Client: What surface of the target does this binder cover?

Consultant: A helical stretch and the neighbouring strands and loops of a VOC family protein from Tessaracoccus. The structures are modelled, so every effect on binding is a prediction rather than a measurement.

Client: Here is the target: MRLTTTLWFATEAEQAAARYVEVFGGAAPQIHRGPDGSALVVEFTVLGCHFTAMNGARVAPSEAISFQVPCDTQEQIDTFSDALIGEAGEQQACGWLRDQFGISWQILPAELPTLMADPDWGPHVMKELLTMRRIELRRLLAAGHVE

And the starting 94-residue minibinder: RRRRGMTPEELEEEAAELIDEFGDLVVALAEADDDGSELQERIVDLFVDLNEVDPTYGWLNARILFIFGQAFPKSRRKFARLRDRYNERMRRLR

This is the structural model for those sequences.
């Protein structure tokens, strides 16, 4: 049994699905079109998660739901963040971003939960995190006293 | 409500200073021997100030403080109370 997440857009379902597969990899989205050629339902899988993207939404996405992407390197953090933000998105605080389609993401180091759980250095890792918009992995590792 | 007469550069510098003070107070709260009631009130006041300078940043800091409360078992109750104070203050300001 598997969970499928539906992302509901005004008109951007095909563009969003294509972008997410381009950024994270995966098979081309499977698109079910209406009589006018518009995408009605778009199926795709990224990072082992199953999605459908649909058009016709009359509500905007919100930060109440976000996708957390664990990254191993600063290069991954920067590459994923730039690609998701594009021209219309926004880099937010503490590794959060709103992408160009309005979807919320957290682009974070894979090590962050371990760094934060340290009984001695966790509060200091948290202090460094609070000062950032795009995560700087080197600063978090230094604050956690990790090489 | 924005601070009148400040340039975008001056607002950005003020936000950075407030964020640095947040970090120091969060560490102090995590390490305090008592329940940190006075520190909690001060942190909430800083949230209000940040919300006036950069409203989108204020709400993100509230979320991150929730994460802090779960990451530090010895301080979890203090951070849960901080979150409750913040939520109550923000309800009153609406």
């Amino acid at each position: 049994m598997r969970l499928t997440t539906t992302l509901w857009f005004a008109t951007e379902a095909e563009q969003a699905a294509a972008r997410y597969v381009e950024v994270f990899g995966g098979a081309a989205p499977q698109i079910h079109r209406g009589p006018d050629g518009s995408a009605l339902v778009v199926e795709f899988t990224v990072l082992g998660c199953h999605f459908t993207a649909m058009n016709g939404a009359r509500v905007a996405p919100s930060e109440a739901i976000s996708f957390q992407v664990p990254c191993d390197t600063q290069e991954q953090i920067d590459t994923f963040s730039d690609a998701l933000i594009g021209e219309a998105g926004e880099q937010q605080a503490c590794g959060w971003l709103r992408d160009q389609f309005g979807i919320s993401w957290q682009i974070l180091p894979a090590e962050l939960p371990t760094l934060m759980a340290d009984p001695d250095w966790g509060p200091h890792v948290m202090k460094e995190l609070l000062t950032m918009r795009r995560i700087e992995l080197r600063r978090l590792l230094a604050a956690g006293h990790v090489e | 409500r924005r601070r009148r007469g400040m340039t975008p550069e001056e607002l950005e510098e003020e936000a950075a200073e407030l964020i640095d003070e947040f970090g120091d107070l969060v560490v102090a709260l995590a390490e305090a021997d008592d329940d940190g009631s006075e520190l909690q009130e001060r942190i909430v006041d800083l949230f209000v100030d940040l919300n006036e300078v950069d409203p989108t940043y204020g709400w993100l800091n509230a979320r991150i403080l929730f994460i802090f409360g779960q990451a530090f078992p010895k301080s979890r109750r203090k951070f849960a109370r901080l979150r409750d104070r913040y939520n109550e203050r923000m309800r009153r300001l609406r």

Is the effect of editing binder Asp24 to Glu and Trp59 to Asn positive, negative or null?

Consultant: Negative, by prediction. Asp24 in helix 1 starts out salt-bridged to target Lys127, and Trp59 in helix 3 rests against target Glu63. The variant has no reliable pose, so neither edit can be singled out. The start remains the current lead.

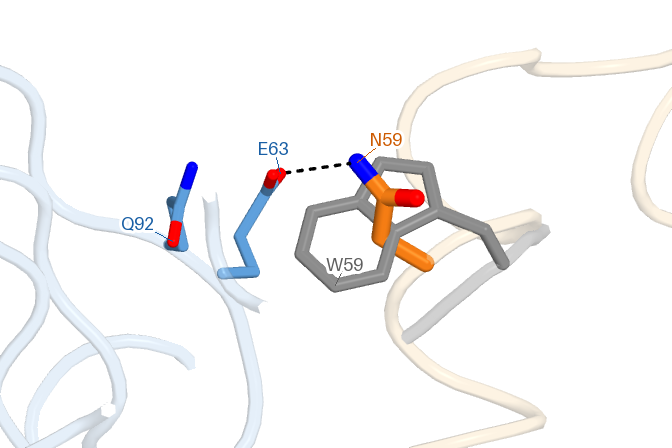
Binder Trp59 to Asn near target Glu63 and Gln92, with the old side chain gray, the new one orange and target residues blue. Each close-up shows one of several predicted models, with close polar atoms joined by dashes; the text goes by what most predictions agree on, which may be fewer bonds.

Client: Say what Ile19 to Val with Phe68 to Trp does to the interaction.

Consultant: Nothing notable; the modelled interaction holds. In helix 1, Val19 keeps isoleucine's contact with target Thr131 and adds Leu130. In helix 3, either ring at 68 lies against target Met126. Both edits preserve hydrophobic character, and neither is kept.

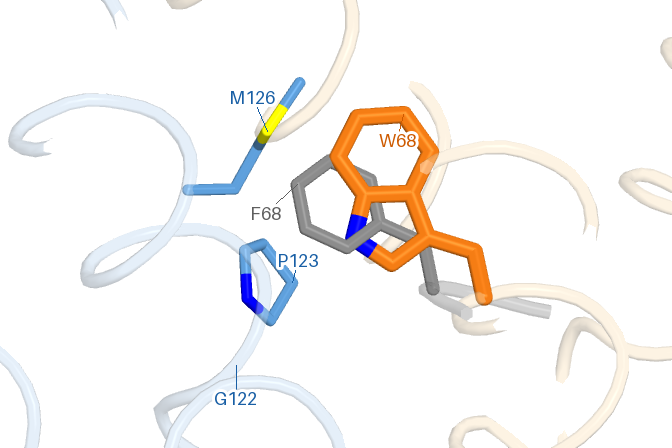
Binder Phe68 to Trp near target Gly122, Pro123 and Met126, with the old binder overlaid on the new pose.

Client: Does Gly23 to Trp with Phe72 to Leu improve affinity?

Consultant: No, predicted affinity drops, and both are discarded. Gly23 in helix 1 only grazes target Lys127, while loop residue Phe72 covers target Gly122, Pro123 and Met126. The variant cannot be placed with confidence. Tryptophan might crowd the interface, or leucine might cover too little.

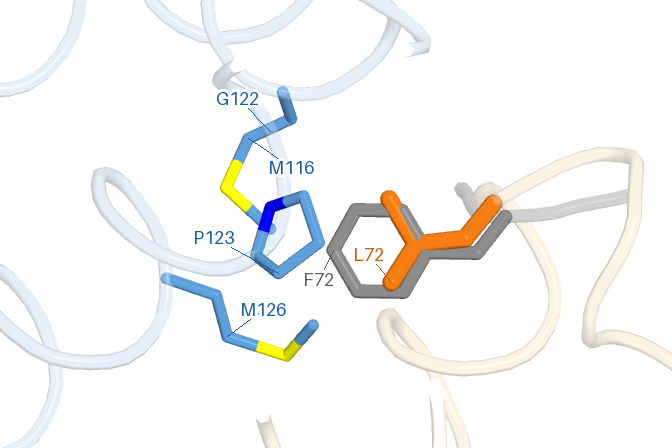
Binder Phe72 to Leu near target Met116, Gly122, Pro123 and Met126.

Client: Would one anticipate weaker binding from Tyr57 to Arg?

Consultant: No, far better binding is predicted, making this the current lead. In helix 3, Tyr57 touches target Ala93 and hydrogen-bonds to the Leu130 backbone. Arg57 instead bonds to the backbone of target Thr131 and lies against Arg133, despite their like charges.

Elsewhere, binder Glu12 gains a salt bridge to target Arg133, binder Thr56 meets target Gln92, and binder Asn61 bonds to the target's Leu130 backbone. Together these may outweigh the repulsion.

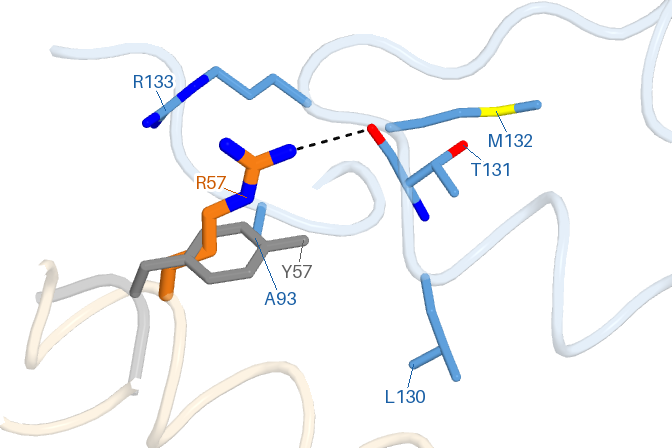
Binder Tyr57 to Arg near target Ala93, Leu130, Thr131 and Arg133.

Client: Which way does affinity move with Asp20 to Glu and Trp59 to Arg?

Consultant: The predicted effect is positive, and both carry forward. Arg59 replaces tryptophan's packing against target Glu63 with a salt bridge, and binder Arg63 gains one to the same glutamate. Position 20 in helix 1 has no stable target contact either way. Charge pairing is the likelier explanation, though no variant isolates it.

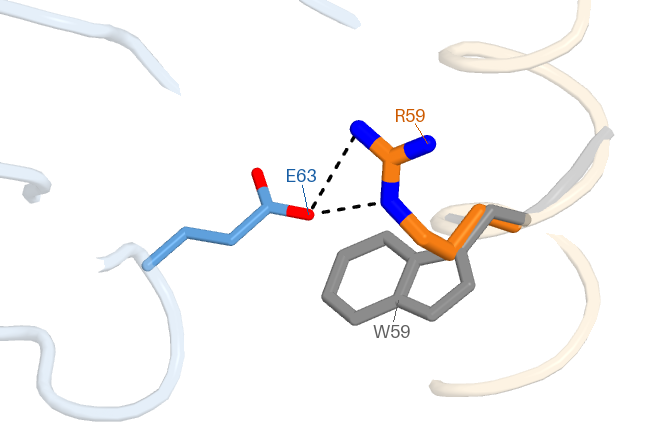
Binder Trp59 to Arg near target Glu63.

Client: What does Ile64 to Thr do to the interaction?

Consultant: It tightens the modelled interaction and joins the current lead. Ile64 in helix 3 touches target Cys94, Met126 and Leu129. Threonine gives up Met126 but hydrogen-bonds to target Trp96, suggesting that a small hydroxyl-bearing side chain suits this mostly nonpolar spot.

Binder Arg63 also gains a bond to the target's Glu63 backbone, and binder Phe68 and Ala71 reach target Leu108 and Met116 respectively. Binder Leu60 loses target Ala93.

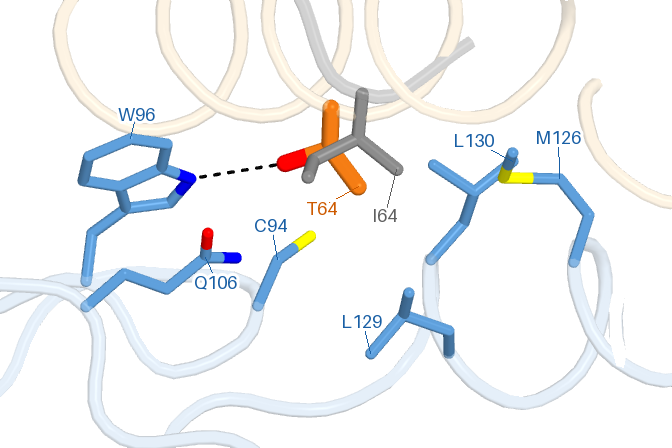
Binder Ile64 to Thr near target Cys94, Trp96, Met126 and Leu129.

Client: Tell me whether Ile67 to Gln with Ala71 to Tyr improves affinity.

Consultant: Yes, computed affinity improves, and both helix 3 edits stay. Position 67 trades packing against target Trp96 for hydrogen bonds to target Gln68 and Gln106. Tyr71 keeps alanine's contact with target Met116 and extends to Pro113. Amide pairing, broader nonpolar coverage or both could be responsible.

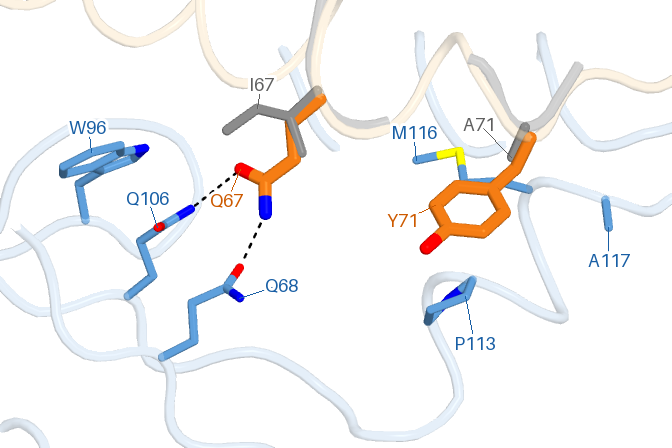
Binder Ile67 to Gln and Ala71 to Tyr near target Gln68, Trp96, Gln106, Pro113 and Met116.

Client: Should Thr56 to Met bind less well than the current lead?

Consultant: No, comparable binding is expected. Thr56 in helix 3 by now only brushes target Gln92, whereas methionine lies against both Gln92 and Ala93. The added contact brings no evident benefit, so threonine stays.

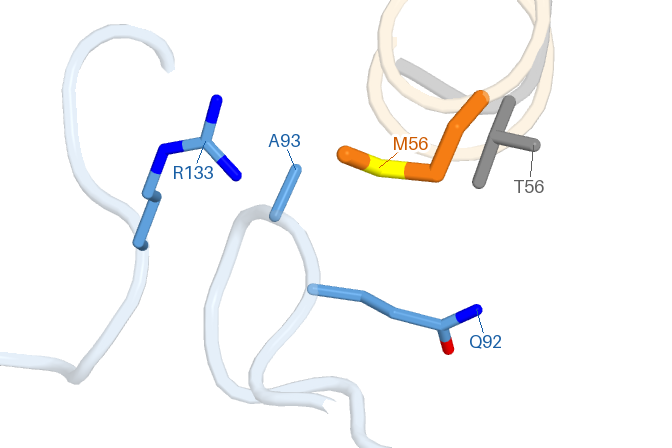
Binder Thr56 to Met near target Gln92, Ala93 and Arg133.

Client: Is Asn61 to Ser positive, negative or null?

Consultant: Null, as computed. Asn61 in helix 3 rests on target Leu130, while the shorter serine scarcely reaches that residue or Cys94. Asparagine stays, although its packing seems to contribute little.

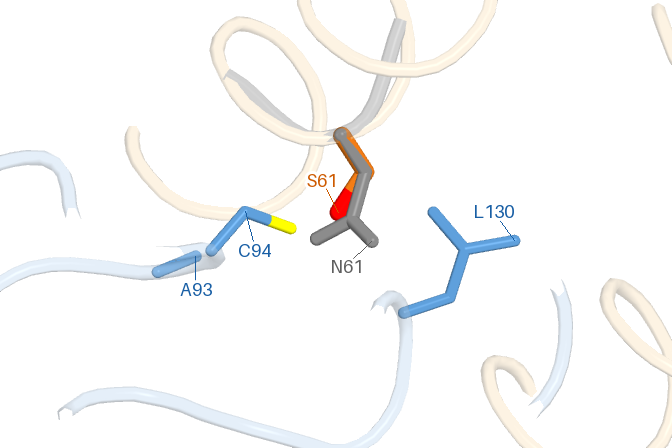
Binder Asn61 to Ser near target Ala93, Cys94 and Leu130.

Client: Say what Phe22 to Tyr with Tyr71 to Ile does.

Consultant: The predicted interaction holds, and neither is adopted. Either ring at 22, in helix 1, meets target Leu130. Ile71 keeps target Pro113 and Met116 and adds Ala117, while binder Phe68 loses target Leu108. A branched hydrophobic side chain apparently can stand in for the ring at 71.

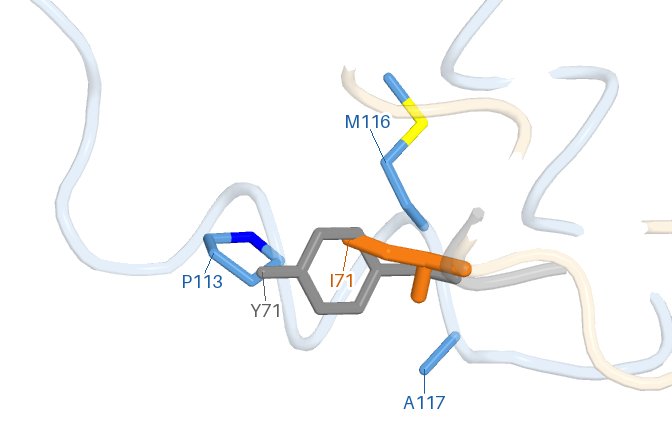
Binder Tyr71 to Ile near target Pro113, Met116 and Ala117.

Client: Does Asp24 to Asn improve affinity?

Consultant: No, predicted affinity is steady, so aspartate remains. Its salt bridge to target Lys127 becomes a hydrogen bond in the variant, which suggests that a neutral polar partner is enough there.

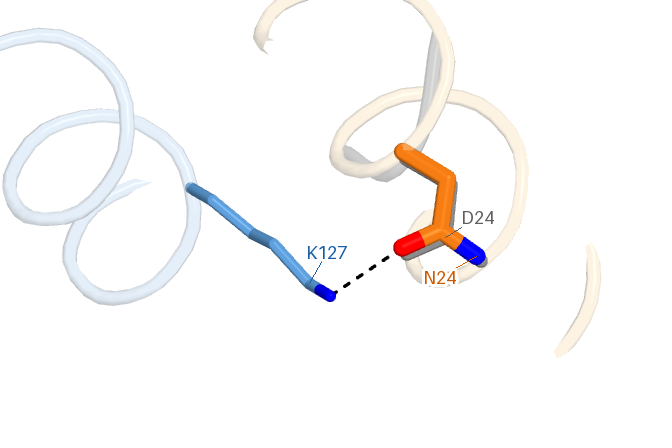
Binder Asp24 to Asn near target Lys127.

Client: Would one anticipate weaker binding from Pro73 to Leu with Lys74 to Trp?

Consultant: Yes, weaker binding is predicted, and both loop edits are dropped. Pro73 sits against target Ala117 and Pro119, but leucine finds no lasting contact. Trp74 touches target Pro119 as lysine does, and binder Tyr71 picks up target Ala117. Losing proline's packing may be the cost, but the bulky tryptophan could also matter.

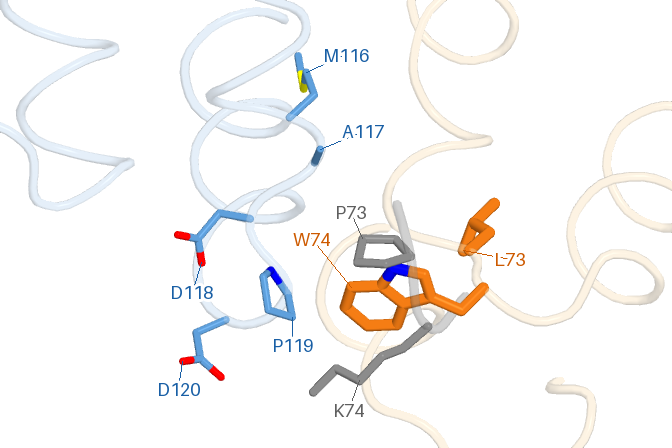
Binder Pro73 to Leu and Lys74 to Trp near target Ala117, Pro119 and Asp120.

Client: What is the effect of Phe22 to Leu with Tyr71 to Ile?

Consultant: Null in the prediction, leaving the current lead unchanged. Leu22 preserves the contact with target Leu130, so a ring seems optional there. Ile71 again adds target Ala117 to Pro113 and Met116, and binder Phe68 again loses target Leu108.

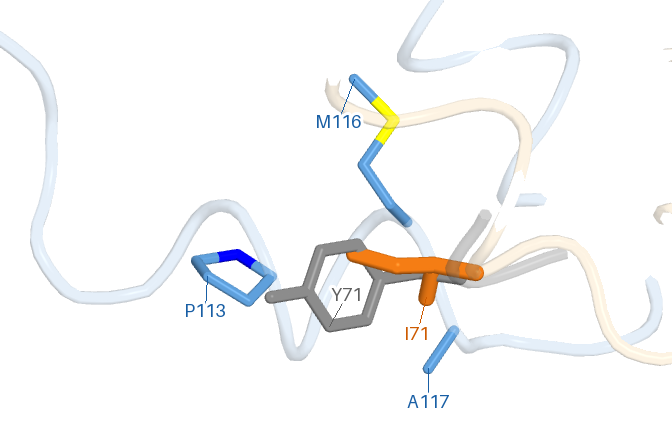
Binder Tyr71 to Ile beside target Pro113, Met116 and Ala117.

Client: What does Pro73 to Val do to the interaction?

Consultant: Nothing notable is predicted, and proline stays. Valine keeps the contacts with target Ala117 and Pro119, and binder Lys74 gains a salt bridge to target Asp120. Compact packing may matter more here than proline's rigidity.

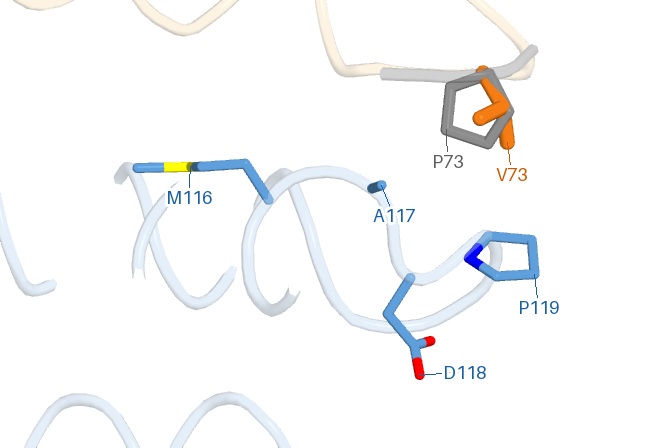
Binder Pro73 to Val near target Ala117 and Pro119.

Client: Does Gln67 to Tyr improve affinity?

Consultant: No, computed affinity is steady, and glutamine stays. Tyrosine loses the hydrogen bonds to target Gln68 and Gln106, only skimming the former, while binder Phe68 gains target Leu129. The contacts don't clearly explain this tolerance, but those bonds appear dispensable.

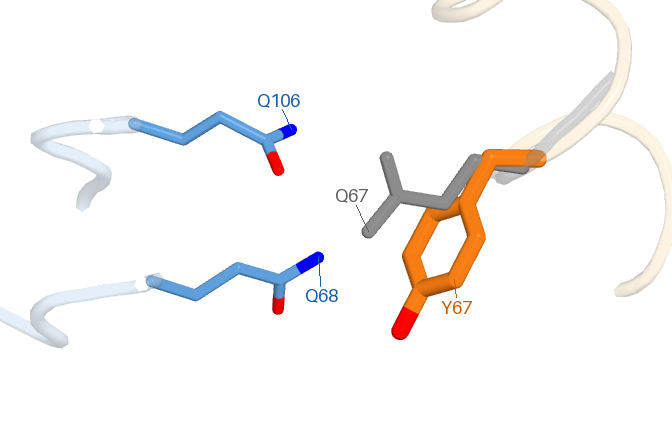
Binder Gln67 to Tyr near target Gln68 and Gln106.

Client: Which design is best overall?

Consultant: The one carrying Asp20 to Glu, Tyr57 to Arg, Trp59 to Arg, Ile64 to Thr, Ile67 to Gln and Ala71 to Tyr. It has a confidently modelled interface and is predicted to bind far better than the start.

Its sequence is: RRRRGMTPEELEEEAAELIEEFGDLVVALAEADDDGSELQERIVDLFVDLNEVDPTRGRLNARTLFQFGQYFPKSRRKFARLRDRYNERMRRLR

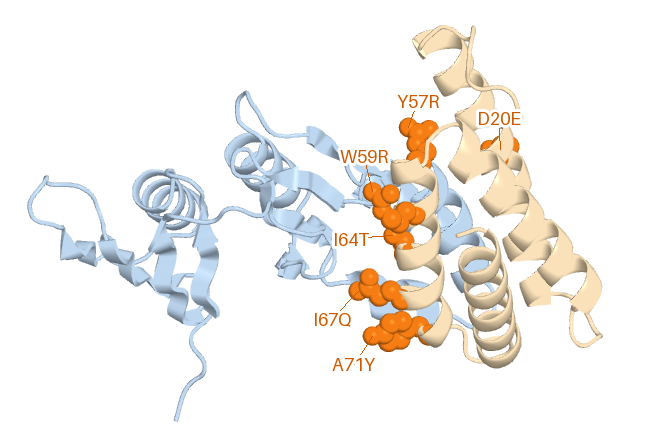
The whole final complex, with the target pale blue, the binder pale orange and side chains that differ from the start as orange spheres.

Client: So what does this target want from a binder?

Consultant: On binder helix 3, the predictions favor arginine at 57, near target Thr131, and threonine at 64, bonding to target Trp96. Each is supported by a single edit. Paired edits suggest a positive charge at 59, facing target Glu63, and a sizeable hydrophobic group at 71, over target Pro113 and Met116. Position 67 accepts glutamine or tyrosine.

Helix 1 supplies nonpolar side chains at 19, 22, 27 and 30 along the target's helix, an acid at 12 for target Arg133, and polar partners at 24 and 31 for target Lys127 and His124. In the binder's loop, the predictions favor keeping Phe72 and a compact residue at 73.

They disfavor Glu24 with Asn59, Trp23 with Leu72, and Leu73 with Trp74, though only as pairs. Extra contact alone, as with Met56, need not improve predicted binding.